# Fitting an antibody Fv to a DUF1488 protein

The target, a DUF1488 domain-containing protein from Hyphomicrobiales, presents strands and loops where aromatic rings lie beside acidic side chains. Rings favor burial, while charges are costly to remove from water, so a binder must accommodate both. Nothing here has been measured: all structures and effects on binding are a model's predictions.

Target sequence: MSLNFPNQSRSYNASHDCVCFWGHESQFEVAFQIGSDALKRLNSTVPDDEEALLRVFDGNRVQIQKVAARAHAQKPDGFHRLSATDFG

Starting design: VH: EVQLVQSGAEVKKPGSSVKVSCKASGGNVRDFAVSWVRQAPGQGLEWMGGIILAKDWINYAQKFQGRVTITADESTSTAYMELSSLRSEDTAVYYCARSPAMYGFMLDSWGQGTLVTVSS VL: NFMLTQPHSVSESPGKTVTISCTRSSGSITDQIVYWYQQRPGSAPTTVIYRNDQRASGVPDRFSGSIDSSSNSASLTISGLKTEDEADYYCQSFDVSTFQHVFGGGTKLTVL

Structure prediction before any mutation:
């Protein structure tokens, strides 16, 4: 049971205030949303705009993917929302 | 195997509302995502919205925002879609469809469809 | 957000091969997984291809799916066409940015 992230794709979602990305496990995709609160946890000075939030995501991709993999391992699901509390 | 059974066909007047039900058996609507997809006569499939009851999560396509309400009741294992302010353009077959909550976003089980006809 | 564009109709003779394209309007076709559904007249859709190129249970091996990043498209290929393959075919992806399902416009396959 191995979650992986096959590409760098991600996008901002204003209505859910998050950056969306995905990985897959075996043959099934797993969707993730990382809330802007979590991104601000990773960079407390980030402006609250799409381009800035995406830059924080891109600069912290390794940590974000690790946290995402941990959340999925603890409770396997097709969709996870990551919040500031998931980042300590 | 999950099976989805929908309520019967309806004829409605413009300006009214319709509420279509979708009862799941072989699984409970709490354990998977339910989407609503419509198809006007001779037209393609159009996603309207969906619900993941276990996550308190509901999302609507922008086109239907404000007119569609999607709910689910785990005690009866039934999802509902209500479309208000009906117009003749809303004449369509309305489908519910399942996506497993743990696995991908494939629509792997479909209800039989509910024809809603909006005419004066 | 993006759209998926399919040819409106295709036709071919029994025994031949047909390919139905599904072109993504913005972003890369490889950003999201592509699913394919078959809908016979009067019936609900059923899954034919999931995860770009995997056949659903019970689907004959003459159905195949593929991705072509250079044309930004997915394709459903049906070889050895049979009259029972006459149906509408839809591609679909999940748009993670809007958390919504996106369907192609559908392709009517006629087997003559």
């Amino acid at each position: 049971m191995s979650l992986n992230f096959p590409n760098q794709s991600r996008s901002y979602n204003a209505s859910h205030d998050c950056v969306c990305f995905w990985g897959h496990e075996s043959q099934f995709e797993v969707a993730f949303q990382i809330g802007s609160d979590a991104l601000k946890r990773l960079n407390s000075t980030v402006p609250d705009d799409e381009e800035a939030l995406l830059r924080v995501f891109d600069g912290n991709r390794v940590q974000i993917q690790k946290v995402a993999a941990r959340a999925h391992a603890q409770k396997p699901d097709g969709f996870h929302r990551l919040s500031a509390t998931d980042f300590g | 195997e999950v099976q989805l059974v929908q309520s019967g066909a309806e004829v409605k007047k413009p300006g009214s509302s319709v509420k279509v039900s979708c009862k799941a058996s072989g699984g409970n609507v709490r354990d998977f995502a339910v989407s609503w997809v419509r198809q006007a006569p001779g037209q393609g499939l159009e996603w309207m919205g969906g619900i993941i009851l276990a996550k308190d999560w509901i999302n609507y396509a922008q086109k239907f925002q404000g007119r569609v309400t999607i709910t689910a009741d785990e005690s009866t294992s039934t999802a509902y879609m209500e479309l208000s302010s009906l117009r003749s353009e809303d004449t369509a077959v309305y489908y519910c469809a399942r996506s497993p909550a743990m696995y991908g976003f494939m629509l792997d089980s479909w209800g039989q469809g509910t024809l809603v006809t909006v005419s004066s | 957000n993006f759209m998926l564009t399919q040819p409106h109709s295709v036709s071919e003779s029994p025994g031949k091969t047909v390919t139905i394209s599904c072109t993504r309007s913005s972003g890369s076709i490889t950003d999201q997984i592509v699913y394919w559904y078959q809908q016979r007249p009067g019936s609900a859709p059923t899954t034919v291809i999931y995860r770009n190129d995997q056949r659903a249970s019970g689907v004959p091996d003459r159905f195949s799916g593929s991705i072509d990043s250079s044309s930004n498209s997915a394709s459903l290929t049906i070889s050895g066409l049979k009259t029972e393959d006459e149906a509408d075919y839809y591609c679909q992806s999940f748009d993670v940015s809007t958390f919504q399902h996106v369907f192609g416009g559908g392709t009517k396959l006629t087997v003559l």

Binder residues carry H: for the heavy chain or L: for the light chain, and target residues have no prefix. Numbering is sequential along each chain, not by an antibody scheme. Each design is made from, and compared with, the best design so far, and swaps carry forward only where stated.

## CDR-H3 and neighbouring loops

Problem 1. The starting design cannot be placed reliably on the target, so its contacts are unknown. What does arginine in place of H:Met102, in CDR-H3, do?

Solution. It gives a better predicted binder and is kept. The complex is now well defined, with the arginine forming a salt bridge to Glu25 and resting against Pro76. Pairing these charges probably helps anchor the loop.

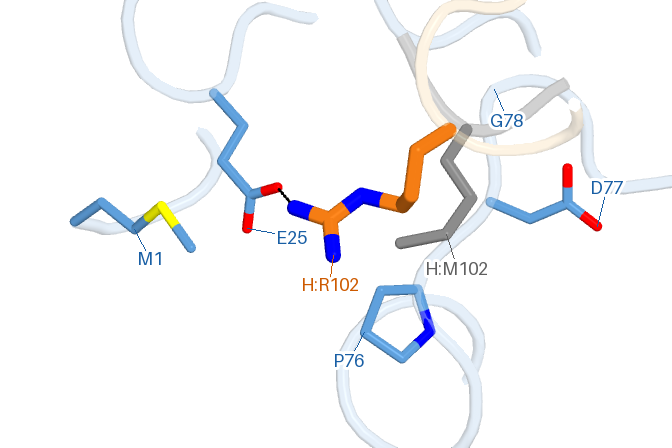
Arginine (orange) in place of H:Met102 (gray), with the target's Glu25, Pro76 and Asp77 in blue. These views use one predicted model apiece and draw its polar contacts as dashes; the text counts only contacts that most of the models share.

Problem 2. This design has tyrosine in place of H:Trp57, isoleucine in place of H:Arg102 and tyrosine in place of L:Asp31. The CDR-H2 tryptophan lies against His16 and Phe79, the arginine pairs with Glu25, and the CDR-L1 aspartate touches Trp22. How does it fare?

Solution. The predicted loss is large, and no dependable binding mode remains. Isoleucine cannot form the salt bridge, although any of the three swaps could contribute.

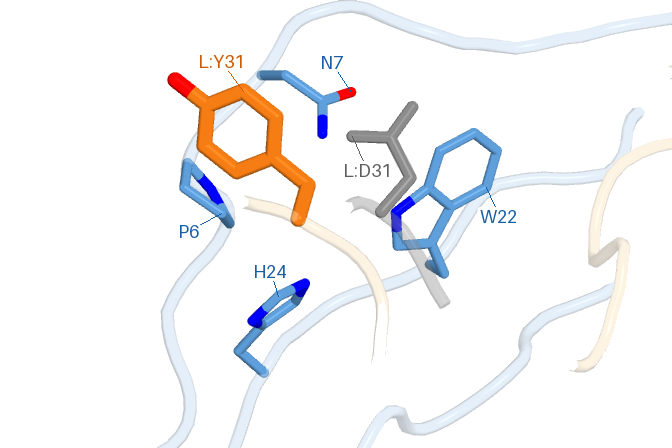
Tyrosine in place of L:Asp31, near Asn7, Trp22 and His24.

Problem 3. H:Trp57 contacts His16 and Phe79, while H:Tyr103 meets Phe28. What follows from serine in place of H:Trp57 and tryptophan in place of H:Tyr103?

Solution. The design is predicted to bind far more weakly, and its placement becomes uncertain. Serine may be too small to cover the target's rings, but its effect is not isolated.

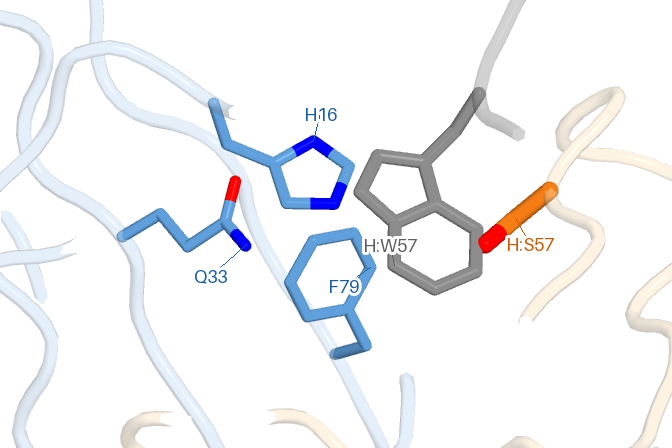
Serine in place of H:Trp57, near His16, Gln33 and Phe79.

## The light chain and the target's strands

Problem 4. In CDR-L3, L:Phe94 grazes Glu29, and L:Phe99 lies across Cys20, Ala31, Gln33 and Phe79. What about tyrosine in place of L:Phe94 with proline in place of L:Phe99?

Solution. This is a much poorer predicted binder, with no reliable complex. Proline removes a ring and constrains the backbone, a plausible cause, though the tyrosine may share responsibility.

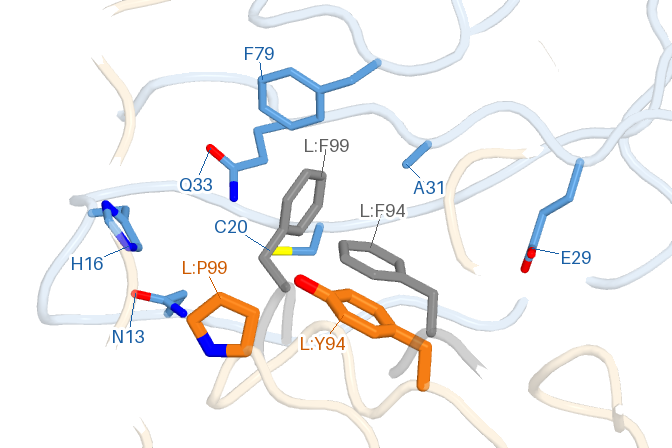
Proline in place of L:Phe99 and tyrosine in place of L:Phe94, with Cys20, Glu29, Ala31 and Phe79.

Problem 5. Take leucine in place of H:Ile52, leucine in place of H:Tyr103 and asparagine in place of L:Phe99. The old residues touch Phe79, Phe28 and the patch around Ala31, respectively. What happens?

Solution. A large predicted loss follows, leaving the binder's position unresolved. Polar asparagine may suit that patch poorly, but the three effects cannot be separated.

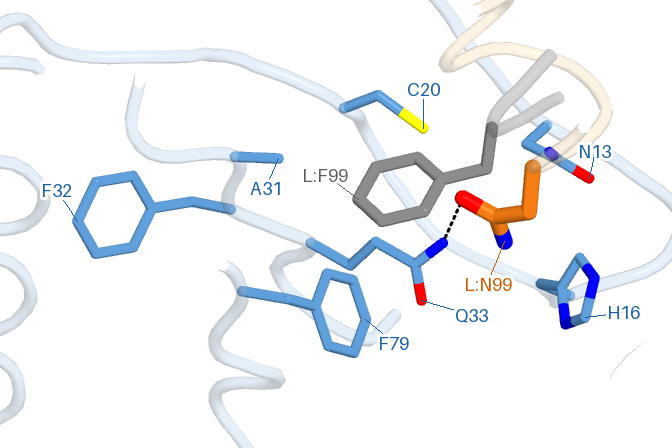
Asparagine in place of L:Phe99, near Cys20, Ala31, Gln33 and Phe79.

Problem 6. L:Ile33, in CDR-L1, sits against Phe28 and Glu29, and its backbone hydrogen-bonds to Glu29. How does tyrosine in place of L:Ile33 compare?

Solution. It is predicted to bind more weakly. Tyrosine hydrogen-bonds to His24 and still touches Glu29, and L:Arg51 reaches Gln27. However, the backbone bond, the Phe28 contact and L:Asp31's contact with Trp22 disappear. With these neighbours, the larger ring may shift the loop.

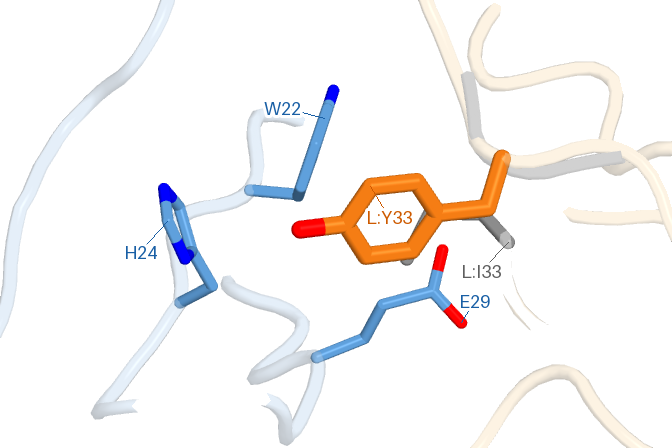
Tyrosine in place of L:Ile33, near Trp22, His24 and Glu29, with the old binder overlaid on the new pose.

Problem 7. L:Phe94 only brushes Glu29. What does methionine in place of L:Phe94 change?

Solution. The result is a predicted loss. Methionine makes no lasting target contact, while L:Arg51 gains one with Gln27. The contacts explain little here; perhaps the ring supports the binder's own loops.

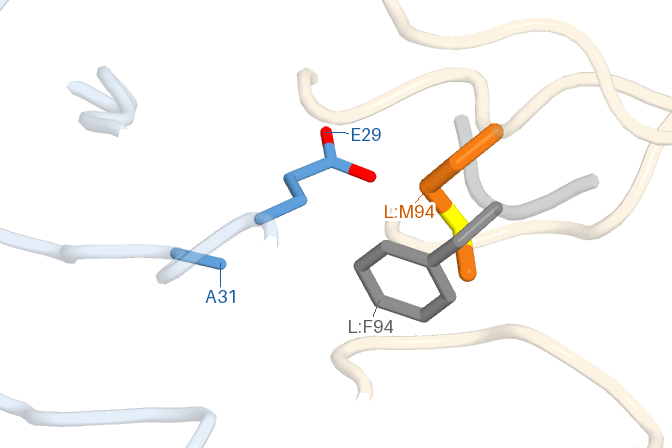
Methionine in place of L:Phe94, with Glu29 and Ala31.

## Around Glu25, Trp22 and Phe79

Problem 8. H:Arg102 meets Glu25 and Pro76, and H:Phe105 rests on Glu29 and Ala31. What comes of serine in place of H:Arg102 and isoleucine in place of H:Phe105?

Solution. The design is a far poorer predicted binder and cannot be placed with confidence. Losing the charge pair and losing the ring probably both matter.

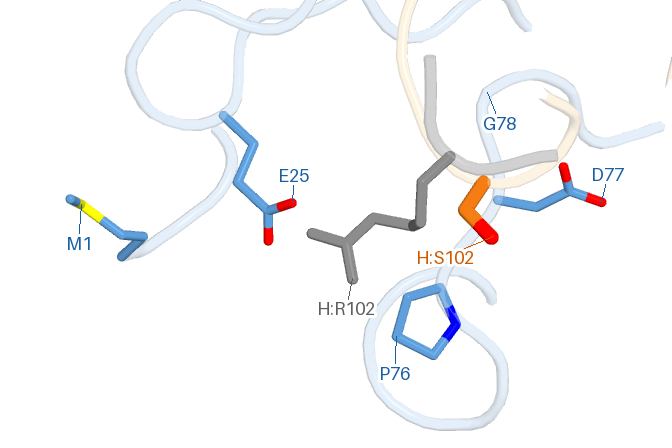
Serine in place of H:Arg102, near Glu25 and Pro76.

Problem 9. L:Asp31 lies against Trp22. What is the effect of asparagine in place of L:Asp31?

Solution. Predicted binding weakens, and the arrangement of the complex becomes uncertain. The two side chains are similar in size, which suggests that aspartate's charge or hydrogen-bonding pattern matters.

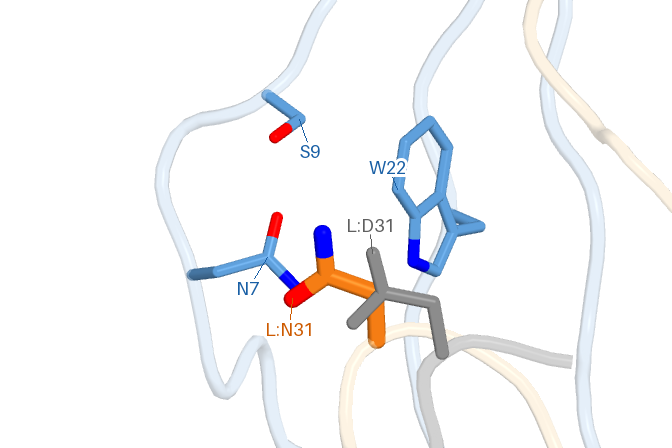
Asparagine in place of L:Asp31, near Asn7, Ser9 and Trp22.

Problem 10. Consider isoleucine in place of H:Val34, arginine in place of H:Lys55 and phenylalanine in place of H:Trp57. The CDR-H1 valine has no stable target contact, the CDR-H2 lysine pairs with Asp77 and hydrogen-bonds to Phe79's backbone, and the tryptophan covers His16 and Phe79. Which way does the prediction go?

Solution. It shows a large loss, with no trustworthy structure to explain it. Arginine may fit the lysine's site badly, or isoleucine may disturb packing within the binder.

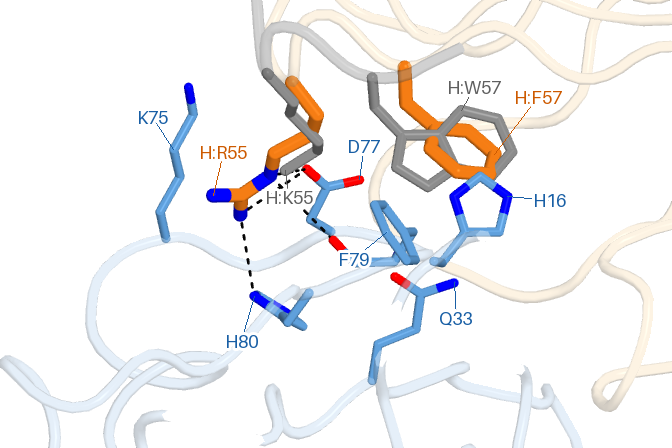
Arginine in place of H:Lys55 and phenylalanine in place of H:Trp57, with His16, Asp77 and Phe79.

Problem 11. Consider phenylalanine in place of H:Trp57, glutamate in place of H:Tyr103 and leucine in place of H:Gly104. The tryptophan covers His16 and Phe79, the tyrosine meets Phe28, and the glycine has no stable target contact. How does this compare?

Solution. It is predicted to bind far more tightly, and all three swaps are kept. H:Phe57 retains both contacts and adds Gln33, H:Glu103 still meets Phe28, and H:Leu104 covers Gly78 and Phe79. Hydrogen bonds appear from H:Asn59 to His16 and from L:Gln32 to Glu29, although H:Ile58 loses its backbone bond to His16 and L:Phe99 leaves Cys20 and Ala31. Leucine plausibly fills empty space, but the credit belongs to the combination.

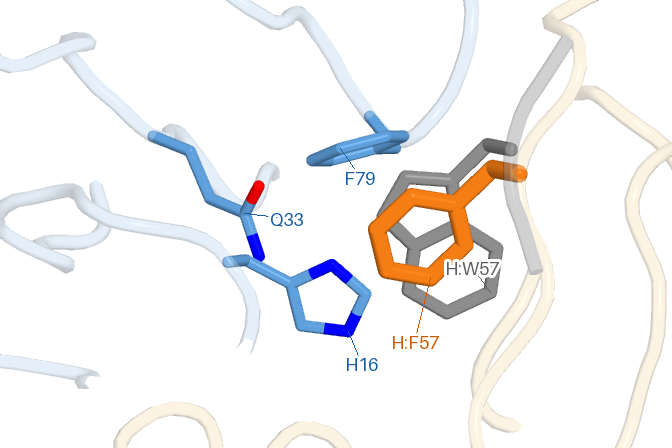
Phenylalanine in place of H:Trp57, near His16, Gln33 and Phe79.

## Facing Asp77 and Glu29

Problem 12. H:Lys55 forms a salt bridge with Asp77 and bonds to Phe79's backbone, while L:Gln54, in CDR-L2, makes no steady contact. What about tyrosine in place of H:Lys55 and glutamate in place of L:Gln54?

Solution. Together they make a much poorer predicted binder. Tyrosine hydrogen-bonds to both of the lysine's partners but cannot form the salt bridge. The glutamate skims Gln27, and L:Asp31 loses a hydrogen bond to Asn7. Both swaps make the binder more negative, which probably suits this acidic site poorly.

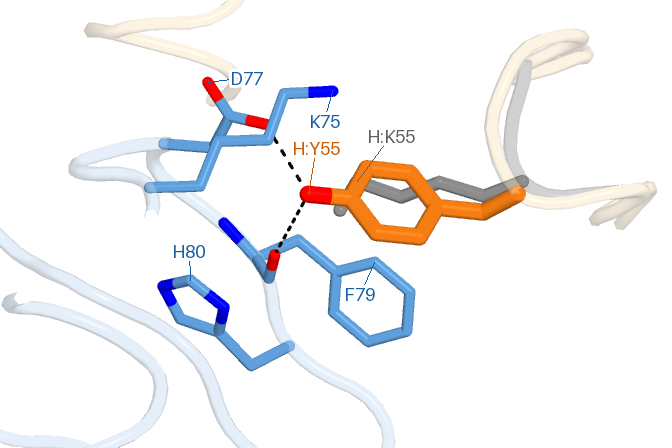
Tyrosine in place of H:Lys55, near Asp77 and Phe79.

Problem 13. H:Asn59 bonds to His16, H:Phe105 spans Glu29, Val30 and Ala31, and L:Arg51 touches Gln27 and Phe28. What follows from tyrosine in place of H:Asn59, arginine in place of H:Phe105 and tryptophan in place of L:Arg51?

Solution. The predicted loss is large. H:Arg105 forms a salt bridge with Glu29 and L:Trp51 keeps the old contacts, but the His16 bond vanishes and L:Gln32 lets go of Glu29. The new charge pair apparently cannot repay the lost packing and hydrogen bonds.

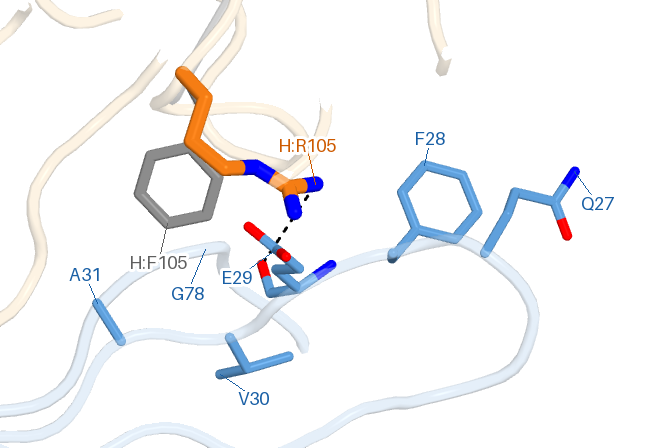
Arginine in place of H:Phe105, near Glu29, Val30 and Ala31.

Problem 14. H:Phe105 lies along the strand from Glu29 to Ala31. What does leucine in place of H:Phe105 do alone?

Solution. The design is predicted to bind more weakly. Leucine reaches only Glu29, suggesting that covering this strand takes a broad, flat side chain.

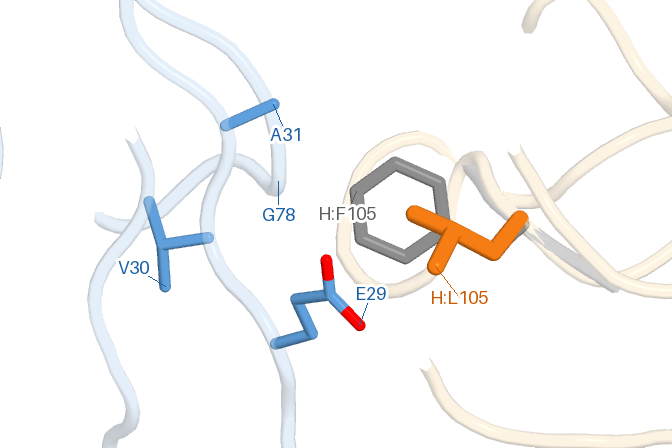
Leucine in place of H:Phe105, near Glu29, Val30 and Ala31.

## CDR-L1 and the heavy-chain loops

Problem 15. In the best design so far, L:Asp31 hydrogen-bonds to Asn7 besides touching Trp22. How does asparagine in place of L:Asp31 fare in this setting?

Solution. Again there is a predicted loss. Asparagine only grazes Asn7, Trp22 and Glu29, and both L:Gln32 and L:Ile33 lose their hydrogen bonds to Glu29. Aspartate may position this whole stretch of loop.

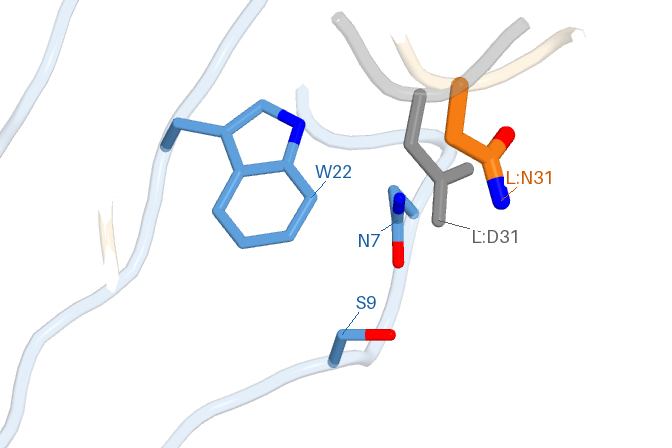
Asparagine in place of L:Asp31, with Asn7, Ser9 and Trp22.

Problem 16. Take methionine in place of H:Phe57, serine in place of H:Ala101 and proline in place of H:Arg102. The ring touches His16, Gln33 and Phe79, the alanine shares a backbone hydrogen bond with Gly78, and the arginine holds Glu25 and Pro76's backbone. What happens?

Solution. Predicted binding is far weaker. Methionine misses Gln33, serine bonds to Asp77 instead of Gly78, and proline touches Phe28 without replacing the arginine's bonds. The missing salt bridge is one likely cause among several.

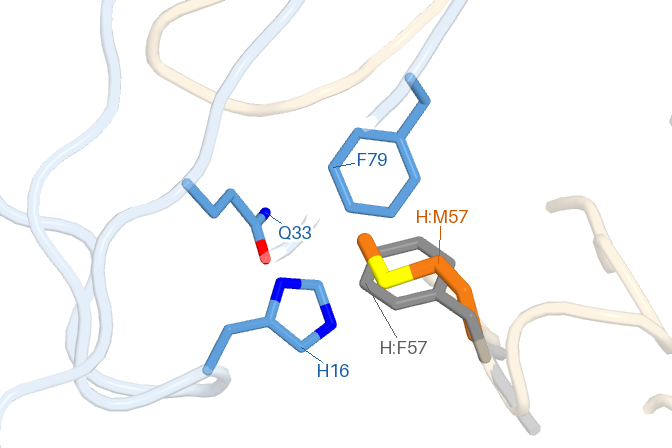
Methionine in place of H:Phe57, near His16, Gln33 and Phe79.

Problem 17. L:Gln32 and L:Ile33 both touch and hydrogen-bond to Glu29, and the isoleucine also meets Phe28. What comes of histidine in place of L:Gln32 with tyrosine in place of L:Ile33?

Solution. The pair brings a predicted gain and is kept. Both Glu29 bonds persist, histidine adds contact with Trp22, and tyrosine lies against Gln27 and bonds to its backbone. Some contacts with Phe28 and Ala31 are lost. Tyrosine alone is a predicted loss in design 6, so its value seems to depend on the histidine, the intervening heavy-chain swaps, or both.

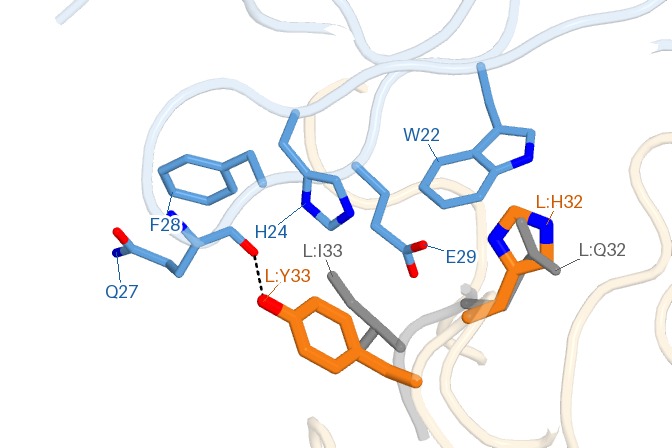
Histidine in place of L:Gln32 and tyrosine in place of L:Ile33, with Trp22, Gln27 and Glu29.

Problem 18. H:Ile58, in CDR-H2, brushes His16. What does serine in place of H:Ile58 do?

Solution. Predicted binding is essentially unchanged, and the swap is not kept. Serine also brushes His16, while H:Phe57 slips off Gln33. The side chain at H:58 probably contributes little.

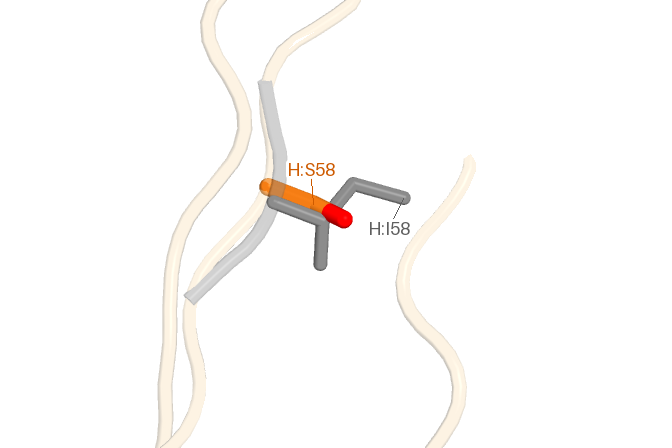
Serine in place of H:Ile58, with no target residue near enough to draw.

## The whole interface

Design 17 is the best overall, a far better predicted binder than the start, with a confidently modelled interface. It carries H:Phe57, H:Arg102, H:Glu103, H:Leu104, L:His32 and L:Tyr33.

Final design: VH: EVQLVQSGAEVKKPGSSVKVSCKASGGNVRDFAVSWVRQAPGQGLEWMGGIILAKDFINYAQKFQGRVTITADESTSTAYMELSSLRSEDTAVYYCARSPARELFMLDSWGQGTLVTVSS VL: NFMLTQPHSVSESPGKTVTISCTRSSGSITDHYVYWYQQRPGSAPTTVIYRNDQRASGVPDRFSGSIDSSSNSASLTISGLKTEDEADYYCQSFDVSTFQHVFGGGTKLTVL

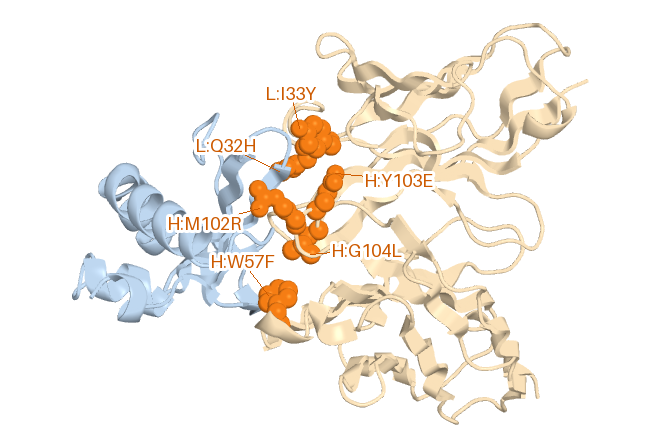
The final complex, with the target pale blue, the binder pale orange and side chains that differ from the start as orange spheres.

The predictions favor positive partners for two target acids: H:Arg102 for Glu25 and H:Lys55 for Asp77. Around Phe79 they favor nonpolar packing from H:Ile52, H:Phe57, H:Leu104 and L:Phe99, with H:Asn59 hydrogen-bonding to nearby His16. Except for H:Arg102, these preferences rest on modelled contacts and combined swaps.

Along the Glu29 strand, they favor a ring at H:105 and hydrogen bonds from L:His32 and L:Tyr33 together, with aspartate at L:31 beside Trp22. They argue against removing these charges, replacing L:Phe99 with proline or asparagine, or trading H:Phe105 for a salt bridge. Sparse contact does not make a position free to change: H:58 accepts serine, yet methionine in place of L:Phe94 weakens predicted binding.